User: The target is a pyrin domain-containing protein from Salmoninae, possibly just one domain of it: MIIVVFHCLDVSRSYNAWIGILRRLLATLEELVTDELKMFQWFLNQNVLEGFSSIPSSRLENADRQDTVDKMVETYGPEGAVKISLEILRKMDQNNLAENLIICP

The starting binder is a nanobody: QVQLQESGGGLVQAGGSLRLSCATSTHIDDSIVMAWFRQAPGKEREFVAVLVGNPGNTDYANSVKNRFTISRDNAKNTVYLQMNSLKPEDTAVYYCAAISLRLYIRGLLDNYNWGQGTQVTVSS

In silico complex, binder last:
Amino acid sequence: MIIVVFHCLDVSRSYNAWIGILRRLLATLEELVTDELKMFQWFLNQNVLEGFSSIPSSRLENADRQDTVDKMVETYGPEGAVKISLEILRKMDQNNLAENLIICP
Amino acid sequence: QVQLQESGGGLVQAGGSLRLSCATSTHIDDSIVMAWFRQAPGKEREFVAVLVGNPGNTDYANSVKNRFTISRDNAKNTVYLQMNSLKPEDTAVYYCAAISLRLYIRGLLDNYNWGQGTQVTVSS
Repeated sequence: MIIVVFHCLDVSRSYNAWIGILRRLLATLEELVTDELKMFQWFLNQNVLEGFSSIPSSRLENADRQDTVDKMVETYGPEGAVKISLEILRKMDQNNLAENLIICP
Repeated sequence: QVQLQESGGGLVQAGGSLRLSCATSTHIDDSIVMAWFRQAPGKEREFVAVLVGNPGNTDYANSVKNRFTISRDNAKNTVYLQMNSLKPEDTAVYYCAAISLRLYIRGLLDNYNWGQGTQVTVSS
């Protein structure tokens, strides 16, 4: 769970904890091939988590992996971006990527 | 590049409050990360607070959590640091800082743009 990851990394340096998990999020999306990225973006449009608004398809048009992370962080904040990504990865049956995102370094 | 100017520093007794302001030369939106750092004499500049993306996406150093609040007013191109329950150990020069979200996510934090700083002194 995302909260456990922050505790593992050093809660006294929460600013650095965000940087670490955000870099892992970007690396995770970099593992997706083109069709998988499109599916991930489709889930972002579908509002898959309670309390998270969807991202309109127009805001993700021609977005690459970095653009997608940027948009998620803009929309949901750093913690929200990770939470929604974990849910989407599970829905895509990408359980290894989801596990790698939340493992303490 | 973006220019930042802090104001609102001063002398305050322990337990008191101050509000710092940071005026920016350019429009602030969701693509800009705003932060506050501080530097006490003889110490390294240390992180205080950061605001990422939409309002409410904030984080704080443990030493200031629940006492300090970062916020912004995009219409005024201004970022604030509300400091409550001030302690003598909060005495420092406070710096406003800005970086693009893209550089922040990539961890390229040497690219922060810095203000000139404002002195906060908390007497016992």

Where does it sit?

Reply: On a mostly helical face. Every structure and outcome here is computed, not measured, with changes judged by how a model scores the interface. Numbering is sequential along each chain, not an antibody scheme.

The binder's CDR2 covers target Trp18 and Pro78. Its CDR3 lies across hydrophobic Ile19, Leu22, Val69 and Val73, reaching acidic Asp67, Asp70 and Glu74.

User: Binder Asn57, in CDR2, rests on target Gly77 and Pro78. What does N57D do?

Reply: It is predicted to be harmful, so the start remains the running best. Asp57 touches Trp18 and Pro78 but leaves Gly77. A charge probably suits these nonpolar neighbors less than a neutral amide.

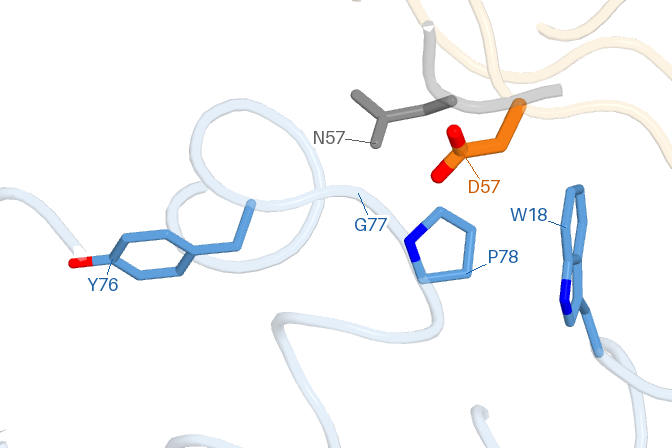
N57D near target Trp18, Gly77 and Pro78, with the old side chain gray, the new orange and target residues blue. Each close-up shows one of several predicted models, with close polar atoms joined by dashes; the discussion ignores those that don't recur across predictions.

User: And G56D+Y104F? Binder Gly56 has no steady contact, while Tyr104, in CDR3, lies on target Ile19 and Leu22.

Reply: A predicted gain, and both enter the running best. Phe104 keeps those contacts and adds Trp18, while Asp56 finds no stable partner. Shedding the hydroxyl may suit this greasy patch, but neither change is tested alone.

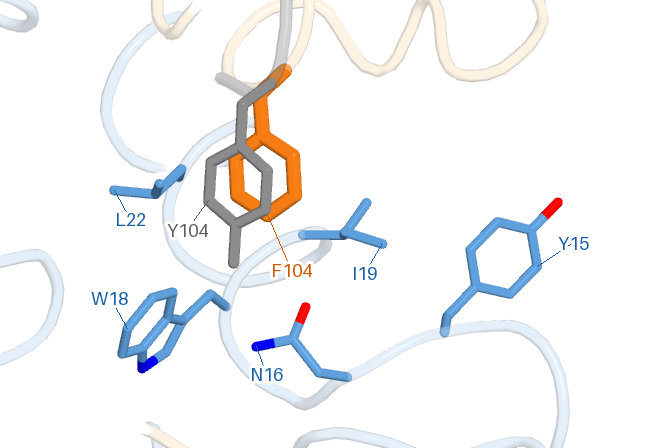
Y104F beside target Trp18, Ile19 and Leu22.

User: In CDR2, Val50 sits against target Asn16 and Trp18, and Thr58 grazes Trp18. What about V50Y+T58V?

Reply: Computed binding goes down sharply, and the binder cannot be placed reliably. Tyrosine may crowd Trp18, though the loss of Thr58's hydroxyl could also matter.

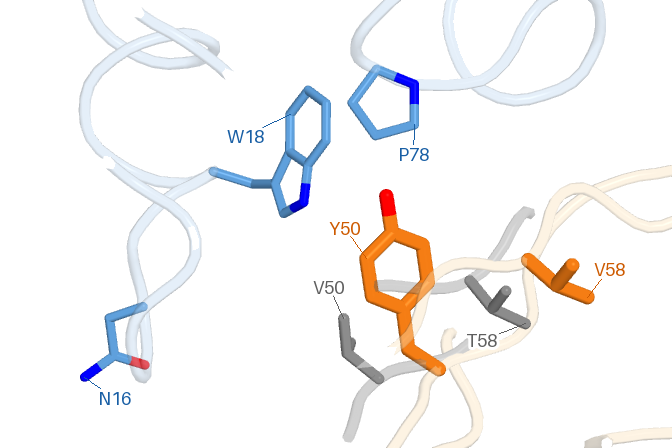
V50Y+T58V around target Asn16, Trp18 and Pro78.

User: Leu101, in CDR3, leans on target Asp70 and Val73. How does L101G fare?

Reply: It is far inferior by the score, with no dependable pose. Glycine probably leaves Val73 uncovered and loosens the loop.

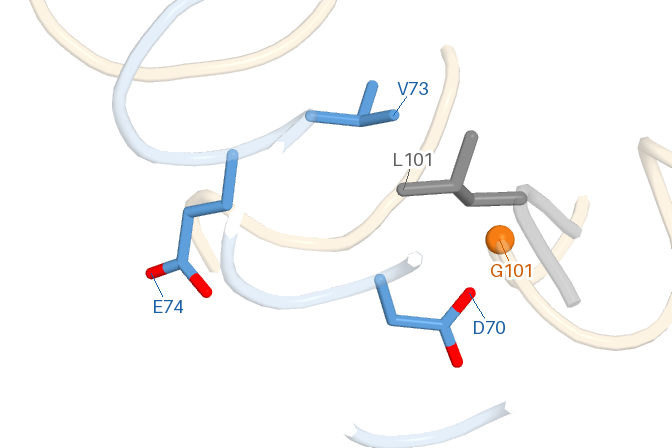
L101G beside target Asp70, Val73 and Glu74.

User: Gly107, in the same loop, only brushes target Arg23. What happens with G107L?

Reply: A predicted loss, although Leu107 packs against Ile19 and Arg23. The contacts don't explain it; perhaps the loop needs glycine's backbone freedom.

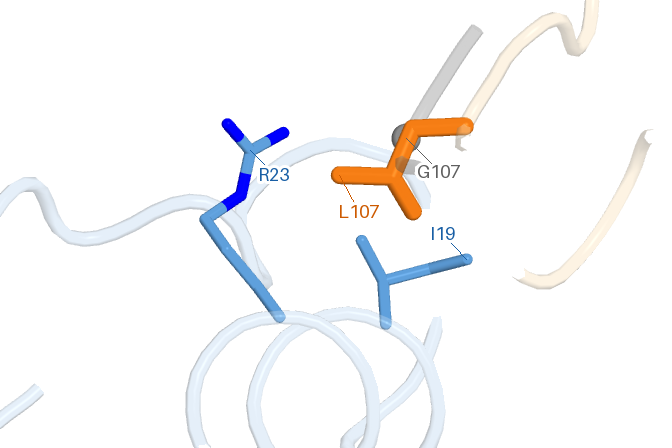
G107L near target Ile19 and Arg23.

User: Binder Arg102 touches target Gln66 and forms salt bridges with Asp67 and Asp70. Ile105 nestles among Leu22, Leu26, Val69 and Asp70. What of R102N+I105F?

Reply: The pair is predicted to be very harmful, leaving the placement uncertain. Asparagine cannot form salt bridges, and phenylalanine may be too bulky between the helices. Either could be responsible.

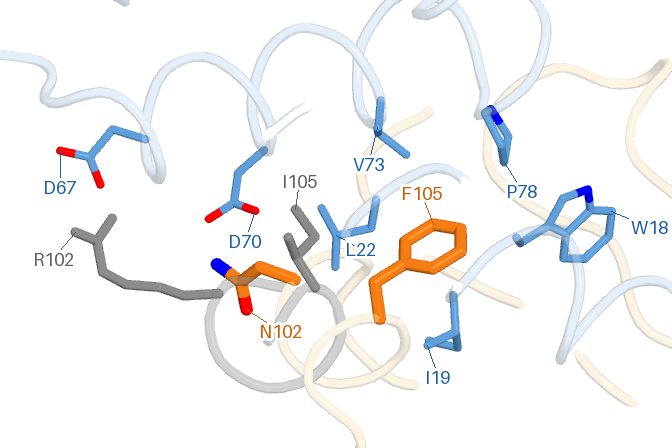
R102N+I105F with target Leu22, Asp67, Asp70 and Val73.

User: What about S31L+L109M? Ser31, in CDR1, skims target Glu74, and Leu109, in CDR3, rests on Ile19.

Reply: A large predicted loss, again without a trustworthy pose. Leucine may sit poorly beside the acid, or flexible methionine may cover Ile19 less well.

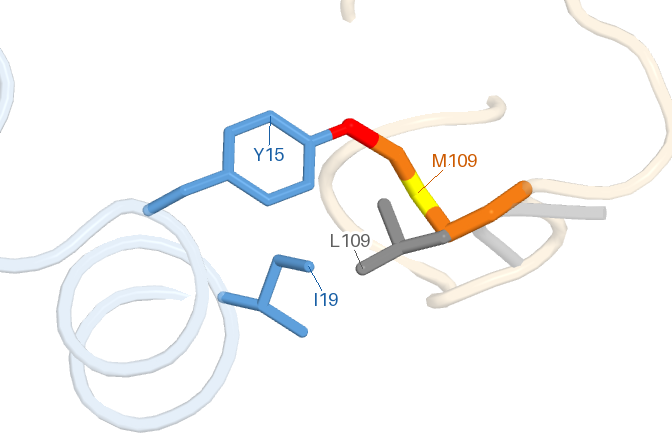
L109M beside target Tyr15 and Ile19.

User: How does R102Y+L109I do, replacing the binder's partner for Asp67 and Asp70 and its leucine on Ile19?

Reply: Computed binding goes down steeply. Ile109 still meets Ile19, but Tyr102 hardly reaches Asp70, and binder Ile105 slips off Leu22 and Leu26. Binder Arg106 picks up a salt bridge to Asp70, apparently not enough. Losing the charge at 102 is the likelier cause, though it isn't isolated.

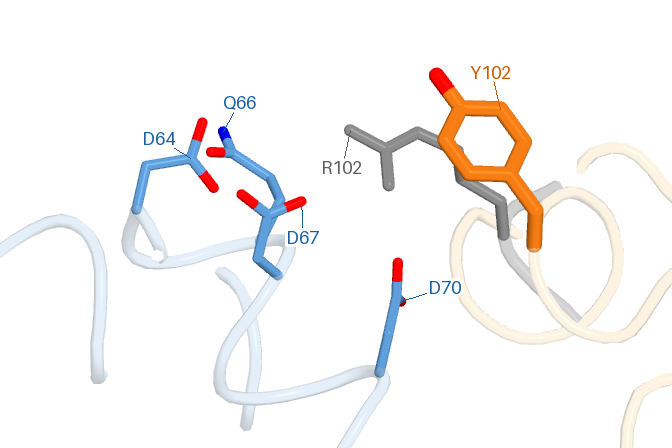
R102Y near target Gln66, Asp67 and Asp70.

User: Binder Phe104 covers target Trp18, Ile19 and Leu22, and Gly107 lies just by Arg23. What does F104G+G107D give?

Reply: A variant far inferior by the score, with no settled position on the target. Removing the ring probably empties a hydrophobic contact, and replacing Gly107 may again strain the loop.

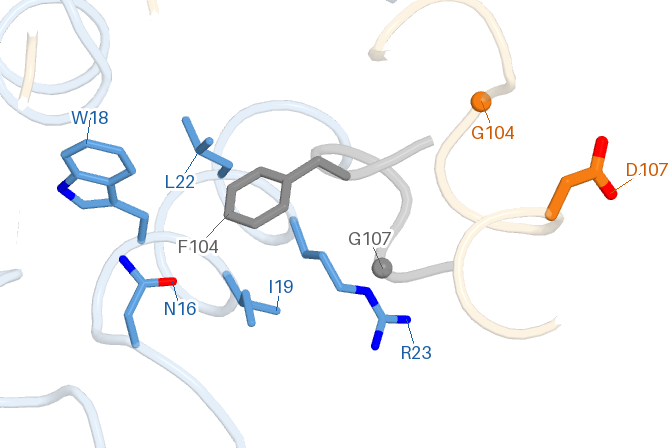
F104G+G107D laid onto the earlier design's pose, near target Trp18, Ile19, Leu22 and Arg23.

User: Leu51, in CDR2, makes no lasting target contact. And L51V?

Reply: It is predicted to be harmless but no improvement, so it isn't kept. Val51 also stays clear of the target, which likely explains the tolerance.

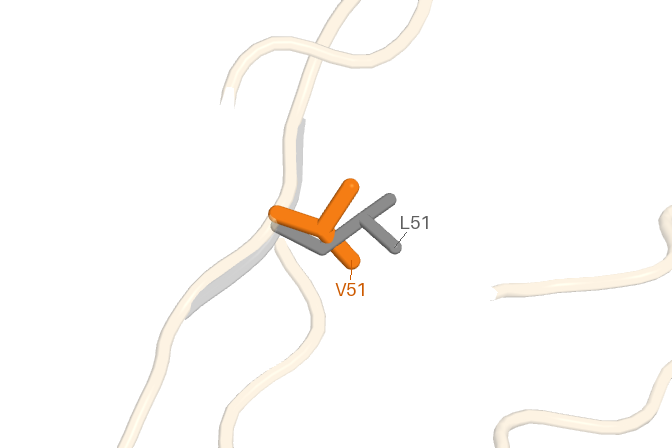
L51V, with no target residue close enough to be drawn.

User: Asp59, also in CDR2, lies against target Trp18. What does D59A do?

Reply: Computed binding goes up, and Ala59 joins the running best. It touches Ser14 as well as Trp18, and binder Thr58 gains a backbone hydrogen bond to target Arg13. A small, uncharged side chain plausibly lets this stretch settle closer.

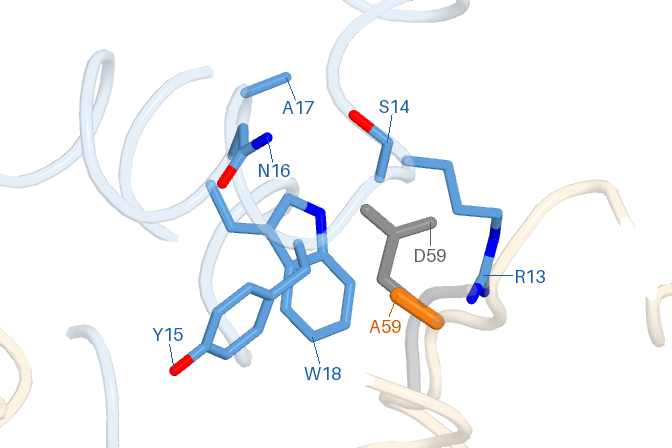
D59A beside target Arg13, Ser14 and Trp18.

User: Binder Asn54, in CDR2, lightly touches target Glu74, Thr75 and Tyr76. How about N54T?

Reply: The prediction is essentially unchanged, and the running best stands. Thr54 only grazes Glu74, so this edge position seems to contribute little.

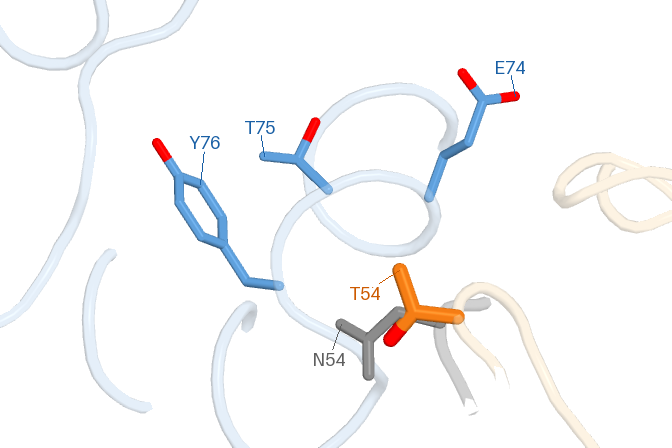
N54T near target Glu74, Thr75 and Tyr76.

User: And N54T+A59D, changing that edge residue along with the alanine on Ser14 and Trp18?

Reply: It is inferior by the score. Thr54 has no steady contact. Asp59 meets Trp18 and hydrogen-bonds to Asn16, but binder Thr58 loses its bond to Arg13. Since N54T alone is neutral, the returning aspartate is the probable cause, despite its new hydrogen bond.

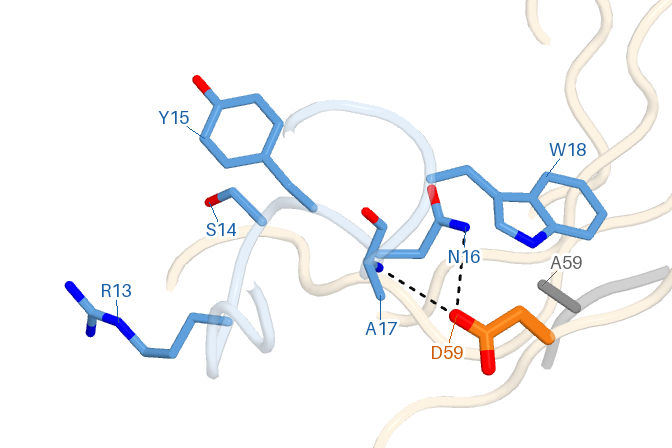
A59D beside target Arg13, Asn16 and Trp18.

User: Binder Ser31 is just within reach of target Glu74, and Leu101 now lies on Val73 and Glu74. What about S31Y+L101R?

Reply: A large predicted loss, with no reliable pose. Despite the nearby acids, position 101 may need a hydrophobic side chain for Val73, consistent with L101G. Tyrosine could also be too large at 31.

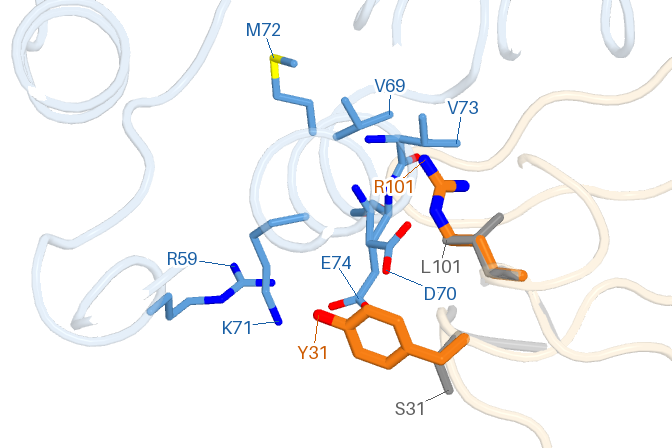
S31Y+L101R laid onto the earlier design's pose, near target Asp70, Val73 and Glu74.

User: Asp30, in CDR1, presses against target Glu74, which Asn54 also brushes. How does D30N+N54T fare?

Reply: It is predicted to be helpful, and both pass into the running best. Asn30 stays against Glu74 and hydrogen-bonds to its backbone, while Thr54 only skims Glu74 and Thr75. With N54T neutral alone, D30N probably supplies the gain by replacing repulsion between acids with a hydrogen bond.

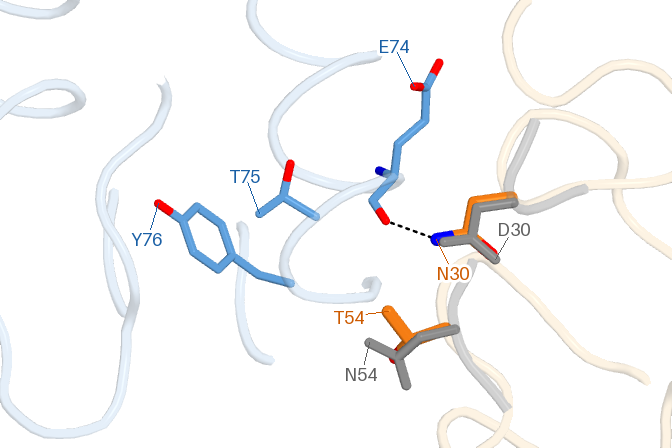
D30N+N54T near target Glu74, Thr75 and Tyr76.

User: Arg106, in CDR3, rests against target Gln66. What does R106D do?

Reply: Computed binding goes down a long way. Asp106 and binder Ile105 make backbone hydrogen bonds to target Arg23, while Ile105 leaves Val69. The target's Asp67 and Asp70 may repel the new negative charge, shifting the loop.

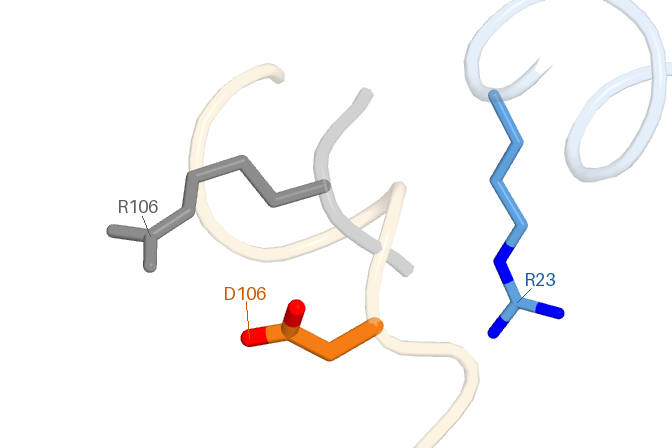
R106D near target Arg23, with the old binder laid onto the new pose.

User: Which design comes out best overall?

Reply: The one carrying D30N+N54T+G56D+D59A+Y104F, far superior to the start by the score and with a confidently predicted interface: QVQLQESGGGLVQAGGSLRLSCATSTHIDNSIVMAWFRQAPGKEREFVAVLVGTPDNTAYANSVKNRFTISRDNAKNTVYLQMNSLKPEDTAVYYCAAISLRLFIRGLLDNYNWGQGTQVTVSS

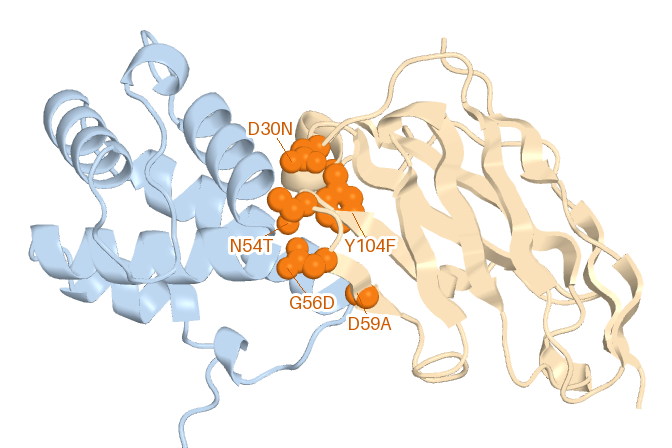
The final complex, target pale blue and binder pale orange, with side chains that differ from the start as orange spheres.

User: What does this target want from a binder?

Reply: The predictions favor a hydrophobic CDR3 core: Leu101 on target Val73, Phe104 on Tyr15, Ile19 and Leu22, Ile105 among Leu22, Leu26, Val69 and Val73, and Leu109 on Ile19. Beside it they favor positive charge, with Arg102 bridging to Asp67 and Asp70, and Arg106 by Gln66.

Around target Trp18 and Pro78, they favor compact, uncharged residues: the binder's Val50, Val52, Asn57 and Ala59. At Glu74, a neutral hydrogen-bond donor such as Asn30 is preferred. Binder positions 51 and 54 tolerate the modest swaps tried.

They disfavor aspartate at binder positions 30, 57, 59 and 106, stripping the core to glycine, and replacing Gly107. Extra bulk at 31, 50 or 105 also looks risky, though that evidence, like the case for Arg102, Phe104 and Leu109, comes only from paired changes.